Designing a Minibinder Against a Polyketide Cyclase, One Substitution at a Time

The target is a polyketide cyclase, and the sequence used here may be one domain of it.

Target sequence: MAITFEHGIDLPHSPHEVFTLLDDYSKVPLWLKRCEGVAKQGTGPNKVGDKLRYAYNEAGRHGLMDGVITAYETDRHMAYRYFDKMMAVAVEFRMAPNGEGTRLTHRIEITPHSFMAKLMTPMFRMKLPRQTVQTMENVRALLARSSVVALSEAERQH

Starting binder: MSQLKQFRRAIKLYKKAKVPLGGLIPEAEDVLENGSDDEETDEKIAELLDELMEEFFKEADEND

A model of the two together, with the target as the first chain:
């Protein structure tokens, strides 16, 4: 049985700025709690079918998930599917223009398939909304920090 | 459904299923008896969920 949650926020940053942050895998640990890193296998521009490795720390336990890019539309849409022995996790971001800003929508779907993962379903259902909302607020905060730095740099040049 | 109601359902399920939770059931029951639908109780539940998830992942690794 899949557990899903979707959350949307309005950001005063362009879809390109939002997409660029989310597409920078070196920055994922800055906005995704428990993430230790994301690495692409191979080089070149990101595209559907590119393979990823997701490293995480859950309550002191290090783990790895294999991943794949399932959608990639510059400045509009990115999605991934991560999986291991216990579960599959689908991750999606959509960016819609909203004036000069962006409506960012984030969706998570957890599909448990091992016995232990299925037993954890009630807890996944309880934790996912809070984690998803926090992730989106972390993204908002990280974008706001970048804007403050850019403004300070512009002021110094004049 | 409130966090407290969802937590009560989960704990009832785990007690019925006799899931080994590292002694966390008494602590969970204390929150269920003394808690209400407020932010303080929600935070206590969040902390217990983290501890319960840790126990489940530990069990999953041992059964791997």
């Amino acid at each position: 049985m899949a557990i899903t949650f979707e959350h949307g926020i309005d950001l005063p940053h362009s879809p390109h700025e939002v997409f660029t942050l989310l597409d920078d895998y070196s920055k994922v640990p800055l906005w995704l709690k428990r993430c230790e890193g994301v690495a692409k296998q191979g080089t070149g521009p990101n595209k559907v079918g590119d393979k990823l490795r997701y490293a995480y720390n859950e309550a002191g336990r290090h783990g790895l998930m294999d991943g794949v890019i399932t959608a990639y539309e510059t400045d509009r849409h990115m999605a991934y599917r991560y999986f291991d022995k216990m579960m599959a996790v689908a991750v999606e971001f959509r960016m819609a223009p909203n004036g000069e800003g962006t409506r960012l929508t984030h969706r998570i779907e957890i599909t448990p398939h091992s016995f232990m993962a299925k037993l954890m379903t009630p807890m996944f259902r309880m934790k996912l909304p809070r984690q998803t909302v926090q992730t989106m607020e972390n993204v908002r905060a990280l974008l706001a920090r970048s804007s403050v730095v850019a403004l300070s740099e512009a002021e110094r040049q004049h | 459904m409130s966090q407290l109601k969802q937590f009560r359902r989960a704990i009832k399920l785990y007690k019925k299923a006799k899931v080994p939770l590292g002694g966390l059931i008494p602590e969970a029951e204390d929150v269920l008896e003394n808690g209400s639908d407020d932010e303080e109780t929600d935070e206590k539940i969040a902390e217990l969920l983290d501890e319960l998830m840790e126990e489940f992942f530990k069990e999953a690794d041992e059964n791997d």

Everything said here about structure and binding was computed by prediction; none of it was measured in the laboratory.

The first trial put phenylalanine in place of Ala46, in helix 3 of the binder, with the starting design as the current lead. Computed binding went down sharply. Ala46 had been a minor player, just brushing the target's Arg130. With phenylalanine there, the prediction no longer settled on a trustworthy placement of the binder, so there are no new contacts to read. The likeliest reason is size: a large aromatic ring replaced a single methyl group. The starting design remained the current lead.

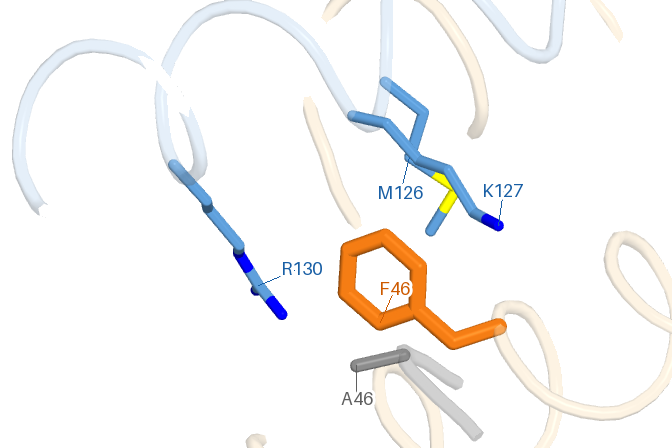
Phenylalanine in place of Ala46, with the old side chain in gray, the new one in orange, and the target's Met126, Lys127 and Arg130 in blue. Here and below, any dashes link polar atoms that lie close in one sampled model; the text goes by what most predictions agree on, which may be fewer bonds.

Trial 2 put isoleucine in place of Leu49, also in helix 3. Computed binding went up. Leu49 had lain against the target's Met123, Met126 and Lys127, and isoleucine touched the same three residues. The two side chains are equally large and equally greasy, and differ only in where they branch, so shape is the probable source of the gain. The surroundings changed a little too. The binder's Phe7 now reached the target's Met123 and Ala10 reached Pro122, while Phe56 let go of Met123. Less helpfully, the binder's Asp50 came near the target's Glu58, another negative charge. Isoleucine at 49 was carried forward in the new current lead.

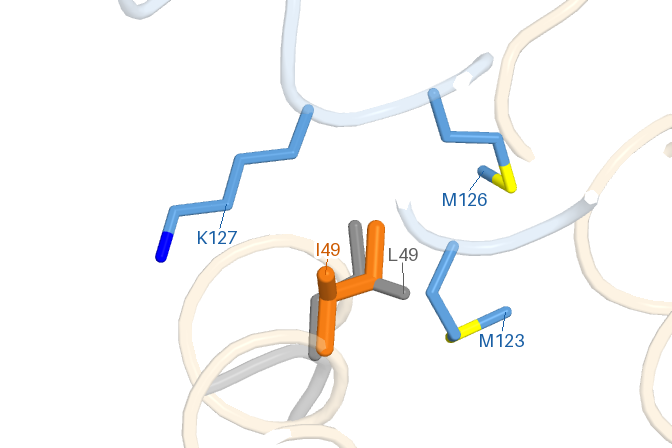
Isoleucine in place of Leu49, shown with the target's Met123, Met126 and Lys127.

Trial 3 moved one residue along helix 3, with serine in place of Asp50. Computed binding went down. Asp50 had formed salt bridges with two positively charged target residues, Arg34 and Lys127, at the price of sitting near Glu58. Serine carries no charge. It removed the awkward meeting with Glu58, but it also gave up both salt bridges and made only faint contact with Arg34 and Lys127. On balance, the attraction seems to have been worth more than the repulsion cost. Asp50 stayed, and the current lead was unchanged.

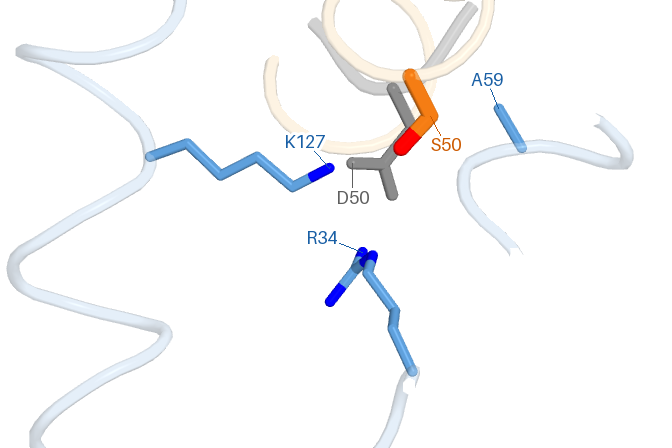
Serine in place of Asp50, shown with the target's Arg34, Ala59 and Lys127.

In trial 4 the substitution was leucine in place of Glu59, toward the far end of helix 3. Computed binding fell a long way. Glu59 had rested against the target's Met116, and on paper a greasy leucine might look like a natural partner for a methionine. Instead, the predicted complex lost its definition, and no reliable contacts could be read from it. Leucine gives up the charge and polarity of glutamate, which may be what this position needs, though the single contact with Met116 does not show why. The current lead kept Glu59.

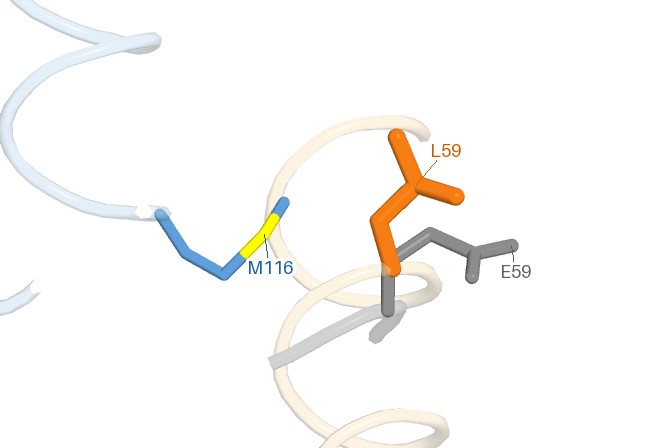
Leucine in place of Glu59, shown with the target's Met116.

Trial 5 put tryptophan in place of Asp61, close to the end of the same helix. Computed binding dropped steeply. Asp61 had made a salt bridge with the target's Arg61, a pairing of opposite charges. Tryptophan is neutral and far bulkier, so it could not replace that bond, and the model gave no dependable position for the binder. Lost charge and added bulk are both plausible causes, and this one substitution cannot separate them. The current lead held.

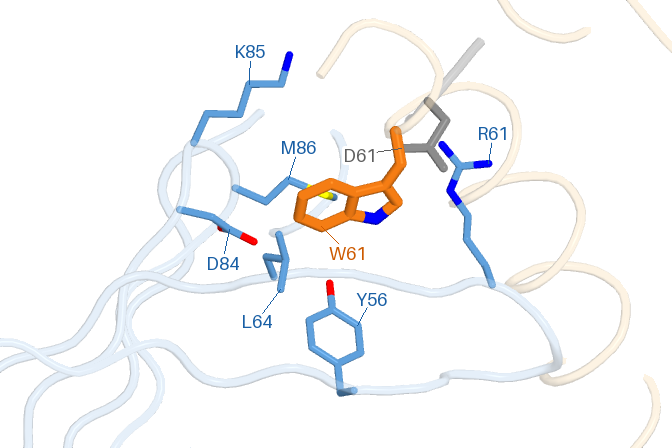
Tryptophan in place of Asp61, shown with the target's Tyr56, Arg61, Leu64, Asp84, Lys85 and Met86.

Trial 6 put methionine in place of Phe56, in the middle of the helix 3 contact surface. Computed binding went up. Phe56 had been packed against the target's Met116, Leu119 and Met120, and methionine covered the same three. What changed was the character of the side chain, from a rigid aromatic ring to a flexible, unbranched chain. That flexibility may let it fit more easily among the target's own methionines. Next door, the binder's Phe57 also picked up a contact with the target's Phe124. The current lead now carried isoleucine at 49 and methionine at 56.

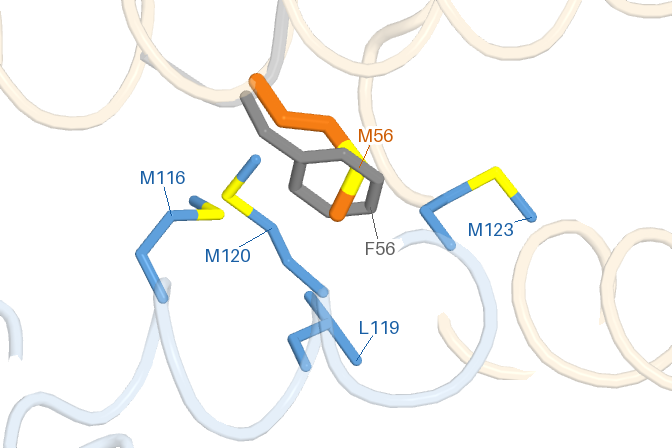
Methionine in place of Phe56, shown with the target's Met116, Leu119, Met120 and Met123.

In trial 7, phenylalanine in place of Ala46 came round again, this time on the improved background. Computed binding again went down sharply. In this lead, Ala46 sat properly against the target's Arg130 and no longer just brushed it. Phenylalanine once more left the prediction without a placement that could be trusted. The explanation offered the first time, too much bulk for the spot, still fitted. Ala46 stayed in the current lead.

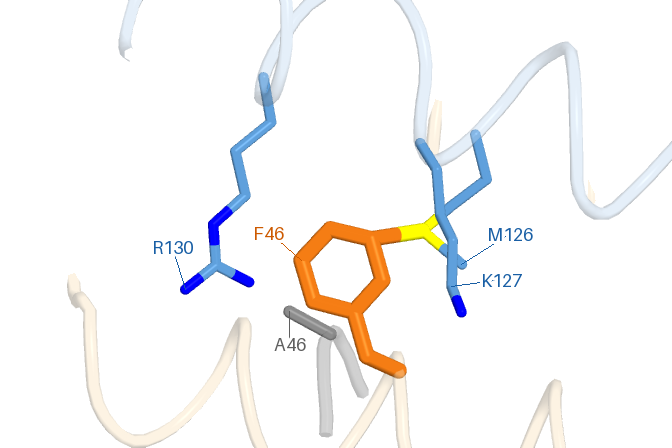
Phenylalanine in place of Ala46 on the later background, shown with the target's Met126, Lys127 and Arg130.

Trial 8 put isoleucine in place of Leu52, one helical turn or so from position 49. Computed binding went up. Leu52 had touched one target residue, Met123, and isoleucine touched that same residue and no other. The listed contacts therefore do not explain the improvement. As at position 49, size and greasiness were unchanged and only the branching differed, so a better fit of shape is a reasonable guess and no more. The current lead now had isoleucine at 49, methionine at 56 and isoleucine at 52.

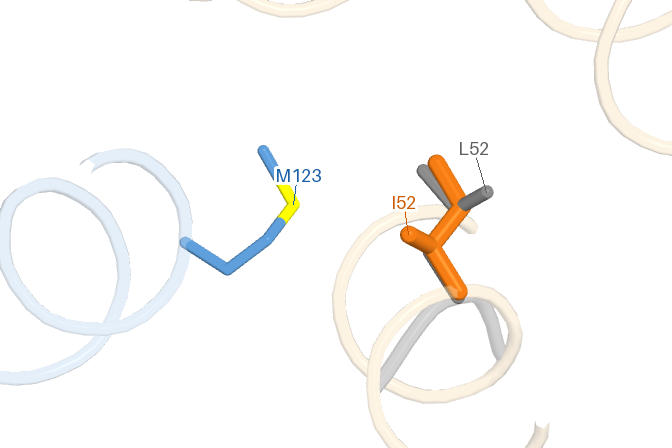
Isoleucine in place of Leu52, shown with the target's Met123.

Trial 9 put leucine in place of Ile49, which restored the original residue at that position while leaving the other two changes in place. Computed binding went down. Leucine kept its hold on the target's Met123 and Met126 but lost Lys127, and the binder's Phe7 lost Met123. This agrees with trial 2: on two different backgrounds, isoleucine was predicted to do better than leucine here. Since leucine had reached Lys127 in the starting design, that one contact cannot be the whole story, and side-chain shape remains the simpler inference. Ile49 stayed in the current lead.

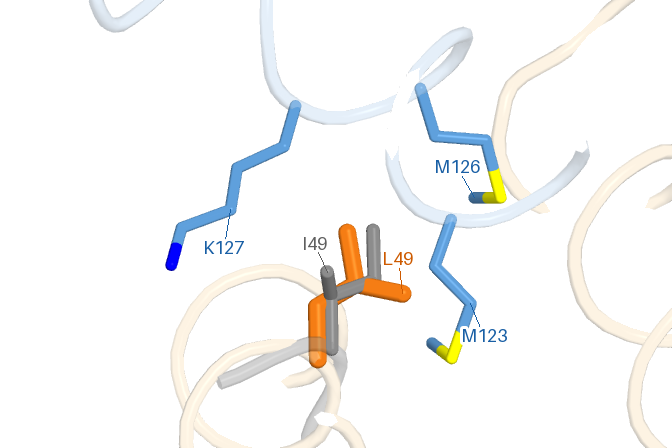
Leucine in place of Ile49, shown with the target's Met123, Met126 and Lys127.

Trial 10 tested phenylalanine in place of Ala46 once more, now with isoleucine at 52 in the background. Computed binding held about level. This time the binder was placed clearly. The phenylalanine lay against the target's Met126 as well as Arg130, and the binder's Glu43 formed a salt bridge with Arg130. Those extra contacts brought no predicted gain. The bulk that went with a collapse in two earlier leads was tolerated in this one, so the effect of this substitution depends on its surroundings, and the contacts do not tell us how. With no improvement to carry forward, the current lead kept Ala46.

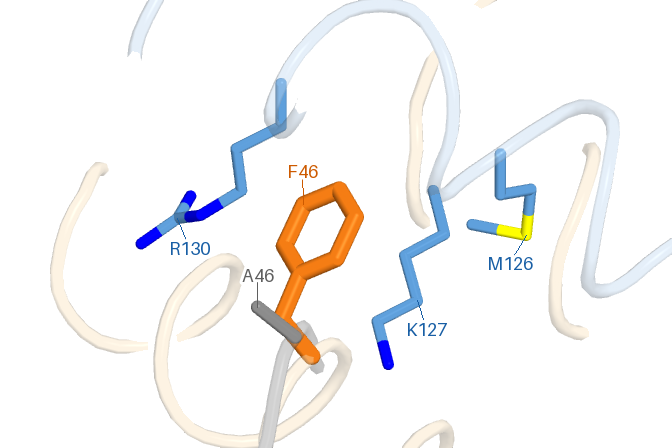
Phenylalanine in place of Ala46 with isoleucine at 52, shown with the target's Met126, Lys127 and Arg130.

In trial 11, proline took the place of Asp50. Computed binding went down severely. The salt bridges to the target's Arg34 and Lys127 disappeared, and proline made no lasting contact of its own. The whole binder also shifted on the target. Ala46 came away from Arg130, and Phe57 lost both Met87 and Phe124. Serine had already shown a predicted cost when the charge was removed. Proline removes it too, and is also poorly suited to the middle of a helix, which probably accounts for the heavier loss. Asp50 remained in the current lead.

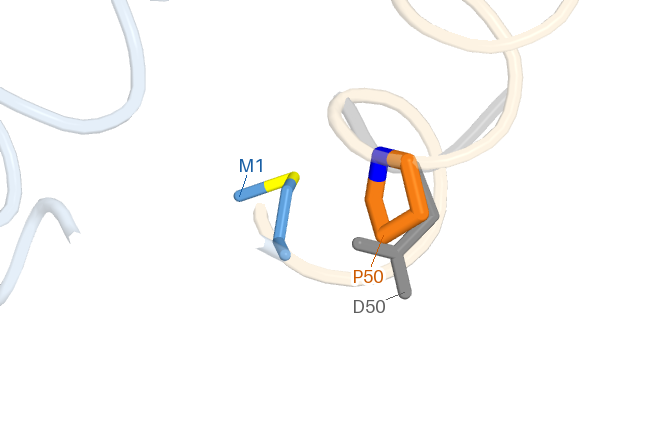
Proline in place of Asp50, with the old binder laid onto the new pose and the target's Met1 drawn.

Trial 12 went to the very end of the binder, with tryptophan in place of Asp64, in the loop after helix 3. Computed binding went down by a wide margin. In the starting design Asp64 had formed a salt bridge with the target's Lys85, but in the current lead it only grazed that residue. So little contact cannot explain so large a fall. Tryptophan is big, aromatic and uncharged, and its bulk may have been hard to accommodate; the prediction found no convincing placement to examine. The current lead kept Asp64.

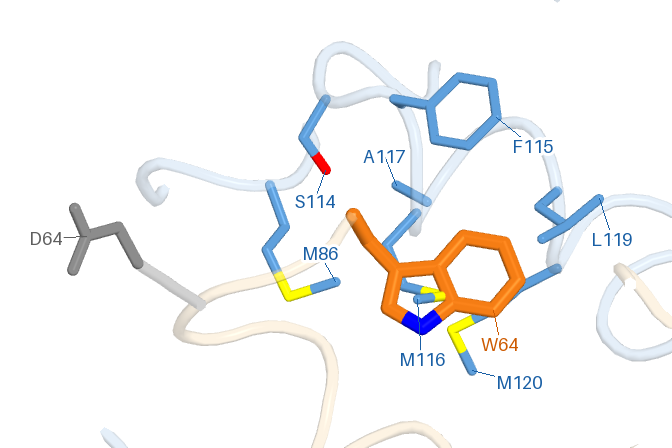
Tryptophan in place of Asp64, with the variant laid onto the earlier design's pose and the target's Met86, Ser114, Phe115, Met116, Ala117, Leu119 and Met120 drawn.

Trial 13 put arginine in place of Glu27, in helix 2. Computed binding was essentially unchanged. Neither residue had any steady contact with the target, so even a full reversal of charge had little to act on. The binder's Phe7 did lose its contact with the target's Met123, yet the prediction hardly moved, which suggests that this contact alone does not decide the outcome. Glu27 stayed in the current lead.

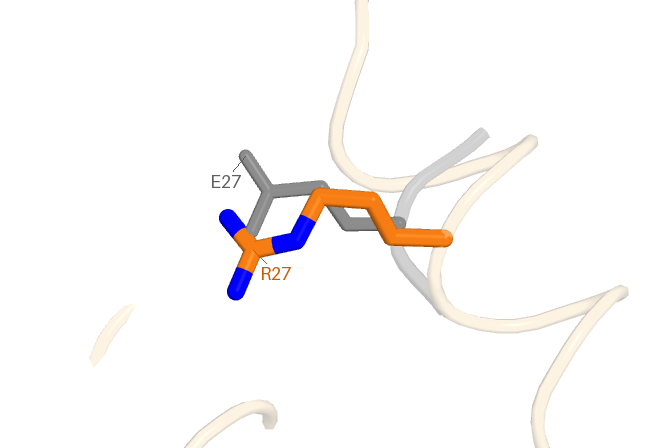
Arginine in place of Glu27, with no target residue close enough to be drawn.

Trial 14 put lysine in place of Gln6, in helix 1. Computed binding stayed where it was. Glutamine had lain against the target's Met126, and lysine did the same. Both are long, polar side chains, able to lay their carbon chain along a methionine, which fits the lack of change. Elsewhere, the binder's Asp61 gained some packing against the target's Arg61, with no visible benefit. Gln6 was retained.

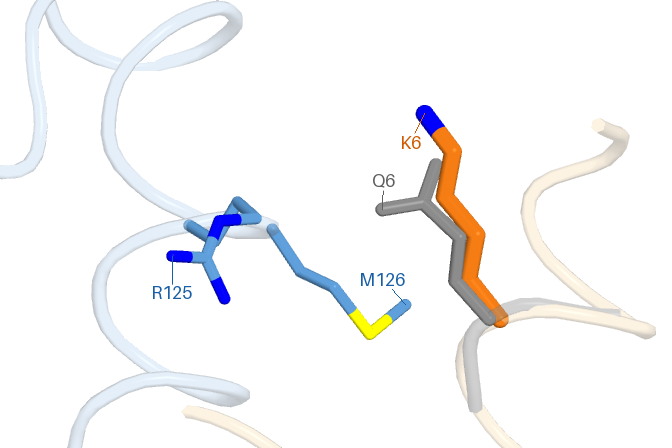
Lysine in place of Gln6, shown with the target's Arg125 and Met126.

Trial 15 returned to position 59, with lysine in place of Glu59. Computed binding barely changed. Lysine made much weaker contact with the target's Met116 than glutamate had, so that contact appears to matter little. Set beside the leucine of trial 4, the result is informative: the position tolerated either charge but not, on the earlier background, a greasy side chain. Polarity, more than the sign of the charge, may be what counts. The current lead kept Glu59.

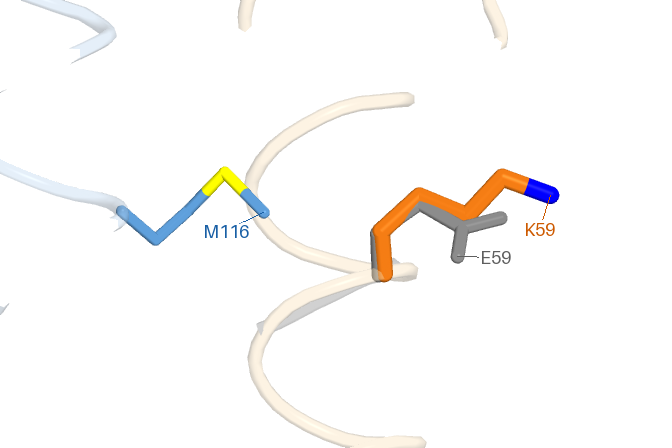
Lysine in place of Glu59, shown with the target's Met116.

Trial 16 put alanine in place of Leu13, in helix 1. Computed binding went down drastically. Leu13 had only skimmed the target's Pro122, so contact with the target does not account for the result. Alanine is much smaller and offers far less greasy surface. The leucine may therefore be doing its work inside the binder, helping the helices hold together, but the contacts do not show this directly. Leu13 stayed, and the predicted complex with alanine was too uncertain to interpret.

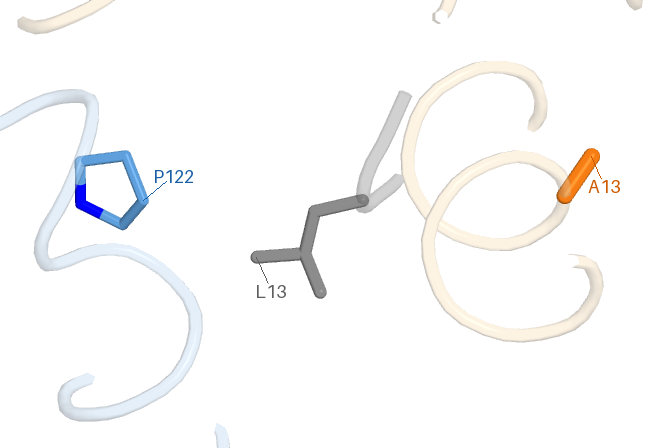
Alanine in place of Leu13, with the variant laid onto the earlier design's pose and the target's Pro122 drawn.

The trials ended there, so the lead from trial 8 is the best design overall. It differs from the starting binder by isoleucine at 49, isoleucine at 52 and methionine at 56, and its computed binding is far above that of the start.

Final binder: MSQLKQFRRAIKLYKKAKVPLGGLIPEAEDVLENGSDDEETDEKIAELIDEIMEEMFKEADEND

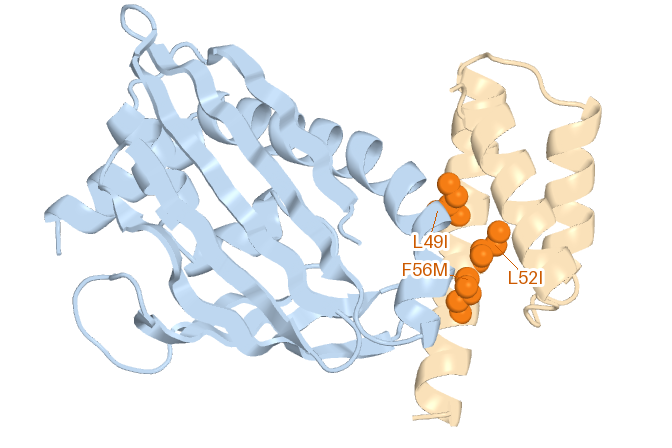
The whole final complex, with the target in pale blue, the binder in pale orange, and the side chains that differ from the start as orange spheres.

What does this target want from a binder? The predictions favor a helix that lays greasy side chains over the target's methionine-rich patch. Helix 3 does most of this, through Ile49, Ile52, Met53, Met56, Phe57 and Ala60, with help from Phe7, Ala10 and Tyr14 in helix 1. Tyr14 also uses its side chain to hydrogen-bond to the backbone of the target's Leu119. Of these, only 49, 52 and 56 were tested. Isoleucine was favored over leucine at 49 on two backgrounds and at 52 on one, and methionine over phenylalanine at 56.

Around that patch, the predictions favor negative charge facing the target's positive residues. Asp50 pairs with Arg34 and Lys127, and both of its replacements were predicted to cost binding. Asp61 pairs with the target's Arg61, though only tryptophan was tried there. Position 59 appears to want a polar side chain, and either charge will do.

The predictions advise against proline at 50, leucine at 59, and tryptophan at 61 or 64. They also favor keeping Leu13, even though it scarcely meets the target. Phenylalanine at 46 is best treated with caution: it was harmful in two leads and neutral in a third, and never an improvement.